Researcher: Which surface of the target does the binder cover?

Modeller: The target is acyl carrier protein, and the binder, a nanobody, lies along one of its helices and the loop that follows. The patch runs from exposed hydrophobic side chains, through polar ones, to a cluster of acids. All the structures and binding effects here come from computation, and none has been measured.

Researcher: The target's sequence is: MDEAAVMNVIAEQLNVSADTLTHDTVFADLGADSLDLFQIISALEETFDMEFDNDEAEKIKTIGDAIDYIKNVLEN

The starting nanobody is: QVQLVETGGGLVQPGGSLRLSCTASGFTISSHYMYWVRQAPGKGLEWLSGIKGKSGFKKYARSVKGRFTISRDNAKNTLYLQMNSLQPDDTAVYFCVKYPFSLGPRSGTFYWGQGTQVTVSS

A model of the two together, with the target as the first chain:
Amino acid sequence: MDEAAVMNVIAEQLNVSADTLTHDTVFADLGADSLDLFQIISALEETFDMEFDNDEAEKIKTIGDAIDYIKNVLEN
Amino acid sequence: QVQLVETGGGLVQPGGSLRLSCTASGFTISSHYMYWVRQAPGKGLEWLSGIKGKSGFKKYARSVKGRFTISRDNAKNTLYLQMNSLQPDDTAVYFCVKYPFSLGPRSGTFYWGQGTQVTVSS
């Protein structure tokens, strides 16, 4: 699973440098509102050809949360 | 060109229902992520629901889950939002949004409808 692709999607959506992003980065701390978050989720679903479950999408708070979920879906 | 036209808004009493429609032209709605978003007076944009392109997988914001249903009629190239159990705080302008997959670098290719006003008042 390409974690760099995750960082790039997030960086582009939020107009920040991918170099500043870590697994512990909280989306809200980057100024992301609900629309930003669901745009990122949509981009990740298209990039990795997968789907975040509705309840699990609501639990995504950090970049690491998103990466962990994608890994679990793709590897299982 | 790409165009989205929302209809179905109006004045409704608390507890009432409305069905919003969004007729698309210039693209096939079943090939793209489509959203419903609203903006209440004096507030920011709130994402409500989305339906994924070909799969048709649906998501809802917690605030509307169980009350709102997104759907589409691909033959009419039309997106719907069925809104039940409406309350005064659902009062807003509701927008249909086409999400470009190549999101990342070029978010300026988002397309929005003009919006339709929903007012819930006794």

Numbering runs sequentially along each chain, with no antibody scheme. Each round makes swaps in the baseline, the best binder so far. How does K59Y+F110S fare?

Modeller: It ranks far lower, so the baseline stays. Binder Lys59, in CDR2, forms a salt bridge with target Glu45 and a hydrogen bond to the backbone of target Phe52, while Phe110, in CDR3, rests against target Gln39. The variant has no reliable modelled complex. Losing a positive charge beside an acid is a plausible cause, but the swaps aren't separated.

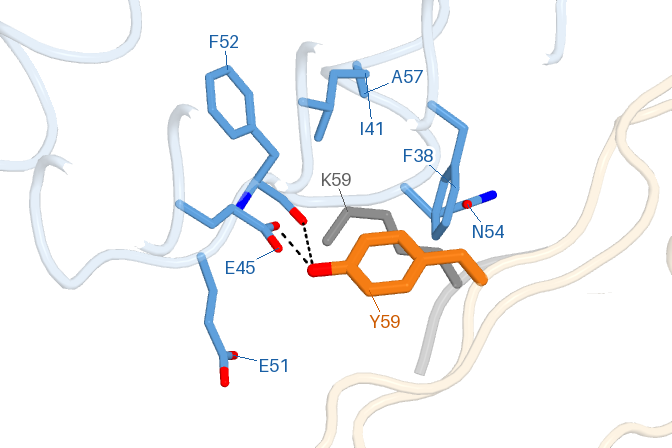
K59Y near target Glu45, Phe52 and Asn54, with the old side chain gray, the new one orange and target residues blue. Each close-up shows one of several predicted models, with close polar atoms joined by dashes; the text follows the consensus of the predictions, so the two can differ.

Researcher: What about Y35W+F57Q?

Modeller: That is predicted to diminish binding sharply. Binder Tyr35, in CDR1, lies against target Leu35 and Gln39 and hydrogen-bonds to target Ser42 and the Phe38 backbone. Phe57, in CDR2, leans on target Glu51. The variant can't be placed with confidence, but tryptophan is bulkier than tyrosine and lacks its hydroxyl, so it may fit poorly against the helix.

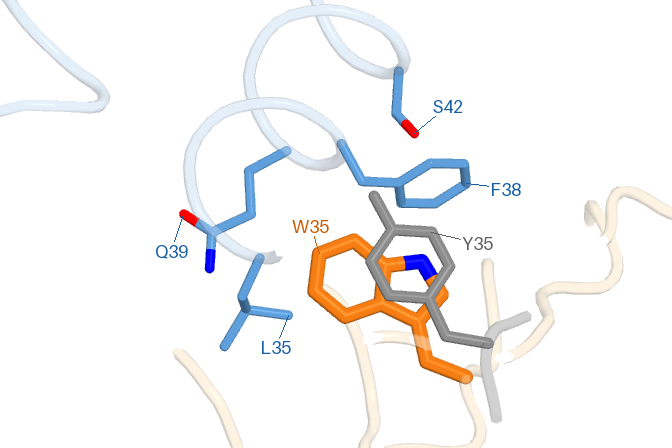
Y35W with target Leu35, Phe38, Gln39 and Ser42.

Researcher: And Y99F+P105T, both in CDR3?

Modeller: It ranks about the same and isn't kept. Binder Phe99 loses the tyrosine's hydrogen bond to the target's Gln39 backbone, but still meets Gln39 and Ser42 and adds Ala43. Binder Thr105 only grazes target Glu12, where proline sat snugly. Neither lost contact seems essential.

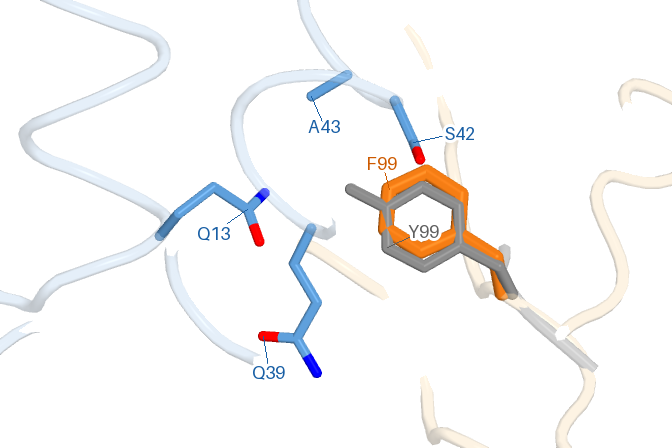
Y99F beside target Gln39, Ser42 and Ala43.

Researcher: How does F57H+Y99N do?

Modeller: It is expected to be a weaker binder. The swaps replace the binder's phenyl ring on target Glu51 and its tyrosine on target Gln39 and Ser42, and the new contacts are too uncertain to describe. A small polar amide may be a poor substitute at binder position 99.

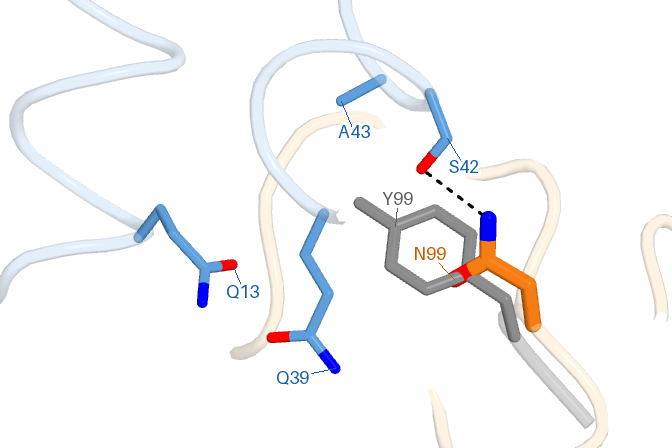
Y99N beside target Gln39, Ser42 and Ala43.

Researcher: What happens with K52Y+F57K?

Modeller: The design ranks far lower. Binder Lys52, in CDR2, pairs with target Glu51 and hydrogen-bonds to the target backbone at Glu45 and Met50. Tyrosine has no charge to offer there, and a new lysine at binder position 57 apparently can't compensate, though no dependable structure shows why.

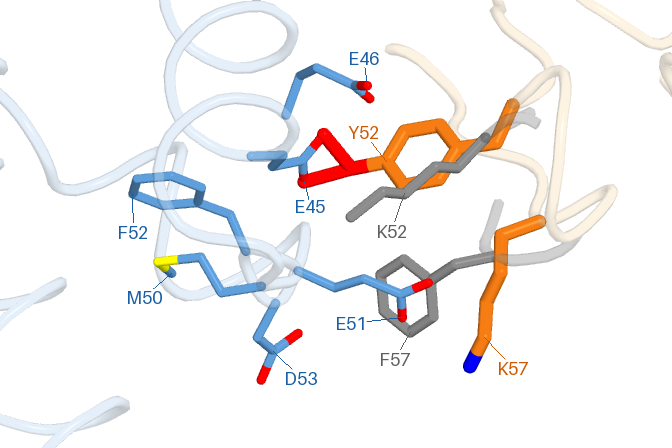
K52Y+F57K around target Glu45, Met50 and Glu51.

Researcher: And Y35S+F57N?

Modeller: This pair is predicted to diminish binding. Binder Ser35 scarcely reaches target Leu35 and loses the tyrosine's hydrogen bonds to the helix. Binder Asn57 gains a hydrogen bond to target Glu51, but binder Lys52 loses some contact with target Glu45 and Glu51. Serine has a hydroxyl, yet is probably too short to put it where tyrosine does.

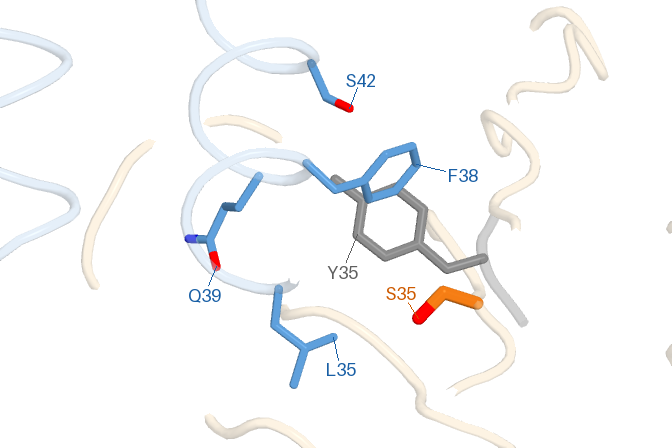
Y35S with target Leu35, Phe38, Gln39 and Ser42.

Researcher: What does F57H+Y99I give?

Modeller: It ranks higher and becomes the baseline. Binder His57 stays against target Glu51, while binder Ile99 only brushes target Gln39. The binder's Tyr35 gains a hydrogen bond to the target's Gln39 backbone, and its Lys52 trades other contacts with target Glu45 for a salt bridge. This variant differs from F57H+Y99N only at position 99, so isoleucine is favored over asparagine there. Perhaps a compact hydrophobic residue helps its neighbours settle onto the helix.

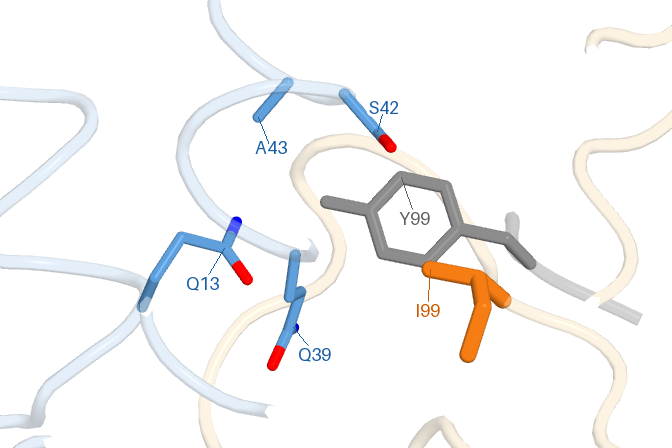
Y99I beside target Gln39, Ser42 and Ala43.

Researcher: From that baseline, how about K52L+H57Y?

Modeller: A much weaker binder is expected. Leucine can't keep binder Lys52's salt bridges to target Glu45 and Glu51, and tyrosine enlarges the side chain next to that same Glu51. No trustworthy complex emerges. Both uncharged replacements for Lys52 fare badly, although each comes with a swap at 57.

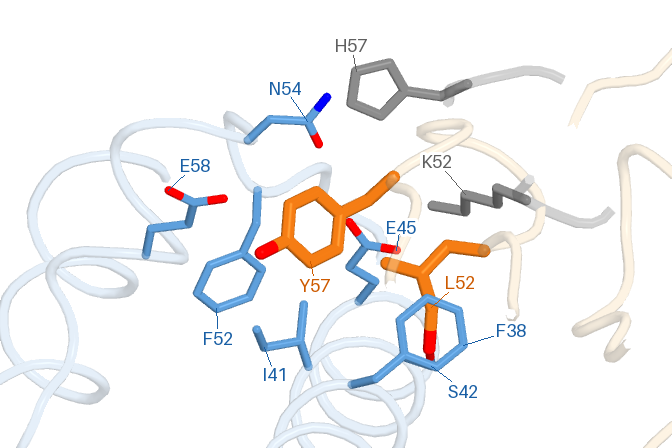
K52L+H57Y with target Phe38, Glu45, Phe52 and Asn54.

Researcher: And P100E+L103G, in CDR3?

Modeller: These are predicted to boost binding, and both carry forward. Binder position 100 has no lasting target contact before or after, and Gly103 gives up leucine's faint touch on target Gln13. Elsewhere, binder Phe101 gains contact with target Ser42 and binder Pro105 with target Thr47, while binder Arg106 loses salt bridges to target Asp33 and Asp36. The loop may be rearranging, but the contacts don't clearly explain the gain.

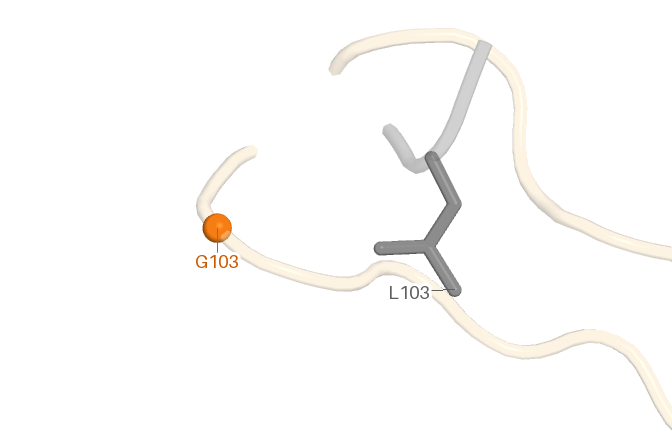
L103G, with the old binder laid onto the new pose and no target residue close enough to draw.

Researcher: What comes of Y33T+S107T?

Modeller: It ranks far lower. Binder Tyr33, in CDR1, covers target Ser42 and Glu46 and hydrogen-bonds to target Glu45, whereas threonine hardly reaches Ser42. Binder Lys52 also loses its salt bridge to target Glu51. Position 107, in CDR3, makes only glancing contacts either way, so the missing tyrosine is the likelier cause.

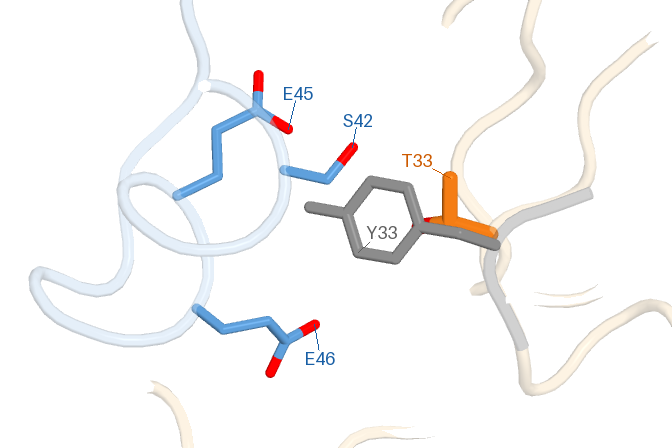
Y33T facing target Ser42, Glu45 and Glu46.

Researcher: How about S55T+H57R, in CDR2?

Modeller: Predicted binding is essentially unchanged, and the baseline stands. Binder Thr55 preserves serine's hydrogen bond to target Glu51. Binder Arg57 replaces histidine's hydrogen bond to that acid with salt bridges to it and target Asp53. Extra charge pairs need not help, perhaps because exposed charges already interact well with water.

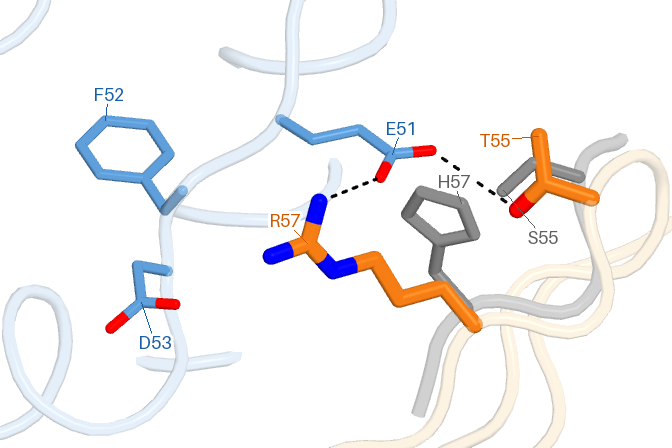
S55T+H57R near target Glu51, Phe52 and Asp53.

Researcher: And F101H+F110S?

Modeller: It ranks about level, so neither swap is kept. Binder His101 holds on to target Glu46 but loses phenylalanine's contacts with target Ser42 and Ala43. Binder Ser110 just skims target Gln39, where the ring met both that residue and target Leu35. Since F110S is tolerated here, K59Y looks more responsible for the first round's drop, though the backgrounds differ.

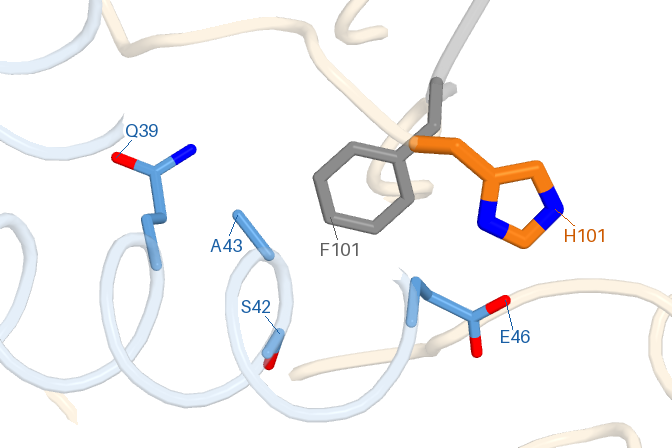
F101H against target Ser42, Ala43 and Glu46.

Researcher: What does Y33M+S55E do?

Modeller: It is predicted to diminish binding greatly. Binder Met33 still meets target Ser42, but loses the hydrogen bond to target Glu45 and the contact with Glu46. Binder Glu55 makes no stable contact, where serine bonded to target Glu51. Both the lost hydrogen bonds and repulsion between acids could contribute.

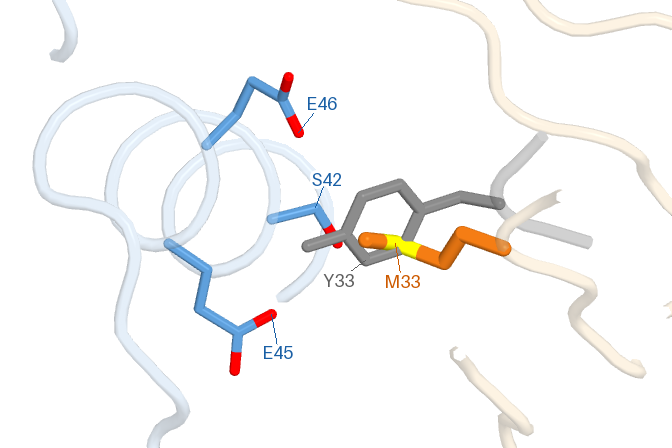
Y33M facing target Ser42, Glu45 and Glu46.

Researcher: How does Y33N+F110A compare?

Modeller: It ranks far below the baseline. The swaps remove the binder's ring over target Ser42 and Glu46 and its ring on target Leu35 and Gln39, and the resulting arrangement is uncertain. With serine tolerated at binder position 110, suspicion falls on Asn33, which may be too short to reach target Glu45.

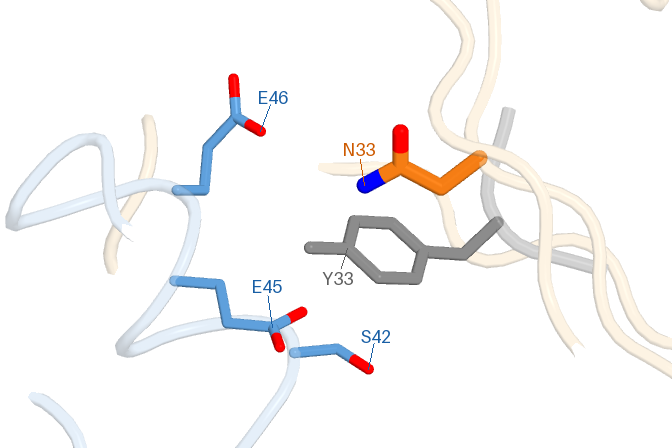
Y33N facing target Ser42, Glu45 and Glu46.

Researcher: And Y35R+R106K?

Modeller: That variant is expected to be a far weaker binder. Binder Tyr35 fits closely against the target helix, and Arg106, in CDR3, forms a salt bridge with target Glu12. Lysine keeps that charge, whereas Arg35 would put a flexible, charged chain beside the target's hydrophobic Leu35. That seems the more disruptive swap, though the variant's placement is unreliable.

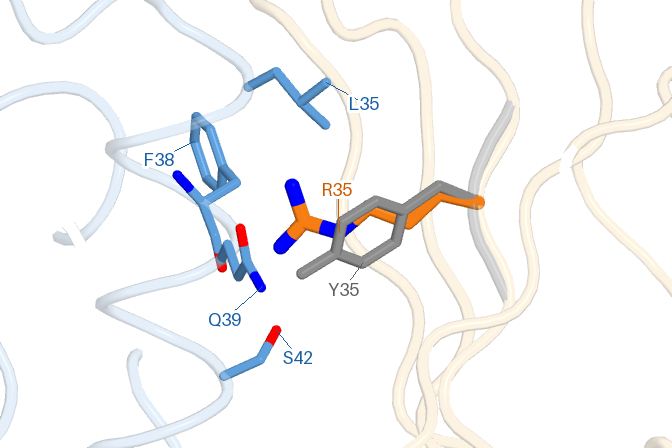
Y35R laid onto the earlier design's pose, with target Leu35, Phe38, Gln39 and Ser42.

Researcher: What about I99V+F110T?

Modeller: It ranks higher, and both swaps join the baseline. Binder Val99 loses isoleucine's light touch on target Gln39, and binder Thr110 only grazes that residue and leaves target Leu35. Direct contacts therefore don't account for the gain. Smaller branched side chains at the base of CDR3 might suit the loop's bound shape.

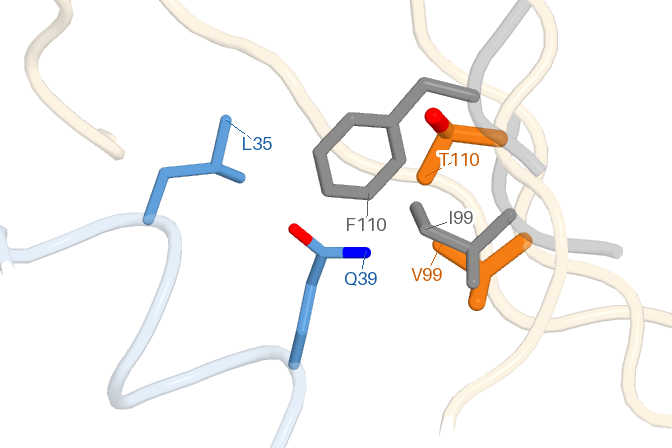
I99V+F110T near target Leu35 and Gln39.

Researcher: How does Y33H+F101T fare?

Modeller: It ranks lower. Binder His33 lies against target Ser42, Glu45 and Glu46, hydrogen-bonding to Ser42 and Glu46 instead of Glu45. Binder Thr101 touches the same target residues as phenylalanine: Ser42, Ala43 and Glu46. A polar ring may partly mimic tyrosine, which would fit a milder drop than with other swaps at 33, but the partner swaps differ too.

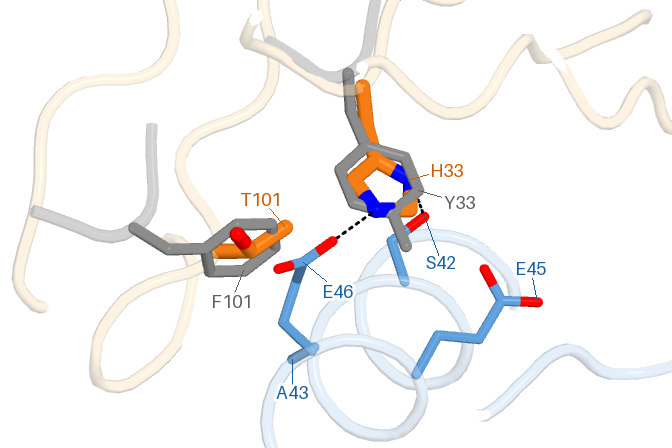
Y33H+F101T along target Ser42, Ala43, Glu45 and Glu46.

Researcher: And Y33N+S55K?

Modeller: It is predicted to diminish binding steeply. The binder loses the hydroxyls that bond to target Glu45 and Glu51, and no convincing complex is modelled. Lysine might seem suited to an acidic loop, but it doesn't rescue a design lacking Tyr33.

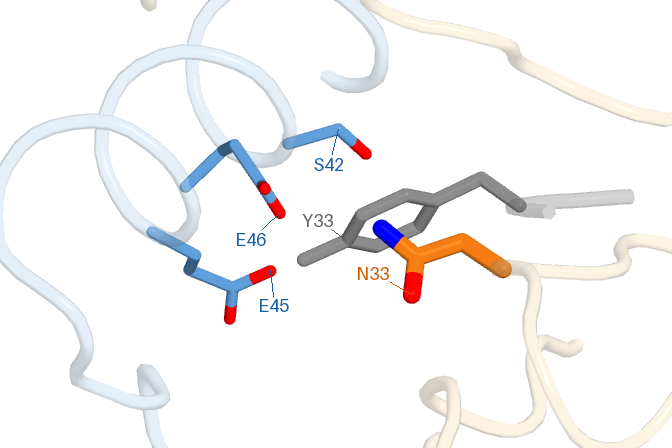
Y33N with target Ser42, Glu45 and Glu46.

Researcher: Which design comes out best overall?

Modeller: The one carrying F57H+Y99V+P100E+L103G+F110T relative to the start. It ranks far higher than the starting nanobody, and its interface is predicted with confidence.

Its sequence is: QVQLVETGGGLVQPGGSLRLSCTASGFTISSHYMYWVRQAPGKGLEWLSGIKGKSGHKKYARSVKGRFTISRDNAKNTLYLQMNSLQPDDTAVYFCVKVEFSGGPRSGTTYWGQGTQVTVSS

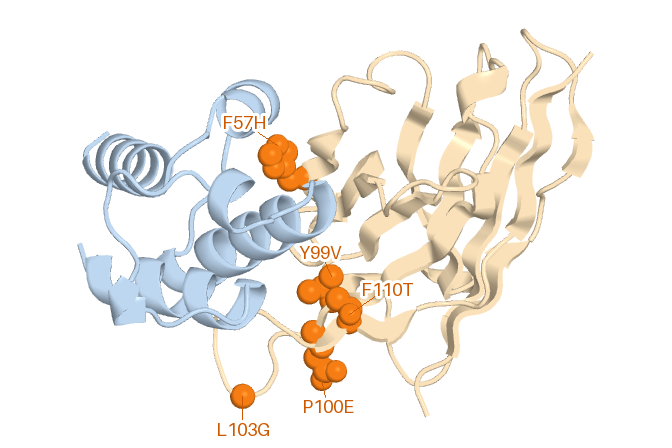
The whole final complex, with the target pale blue, the binder pale orange and side chains that differ from the start as orange spheres.

Researcher: So what does this target want from a binder?

Modeller: Along the helix, the predictions favor tyrosines at binder positions 33 and 35, whose rings cover the surface while their hydroxyls reach target Glu45 and Ser42, respectively. At the acidic end, they favor lysines at binder positions 52 and 59, paired with target Glu51 and Glu45, and a small hydroxyl side chain at 55. Binder position 57 accepts histidine or arginine beside target Glu51. The framework's Trp47 and Trp112 cover target Leu35, though no round tests them.

In CDR3, the predictions favor a compact hydrophobic residue at 99, with valine accompanied by threonine at 110, and glutamate at 100 together with glycine at 103, even though these residues make little direct contact. They argue against replacing either CDR1 tyrosine, removing the charge at binder position 52 or 59, or pointing an acid at target Glu51. Because the swaps come in pairs, these preferences are mostly inferences from patterns across rounds.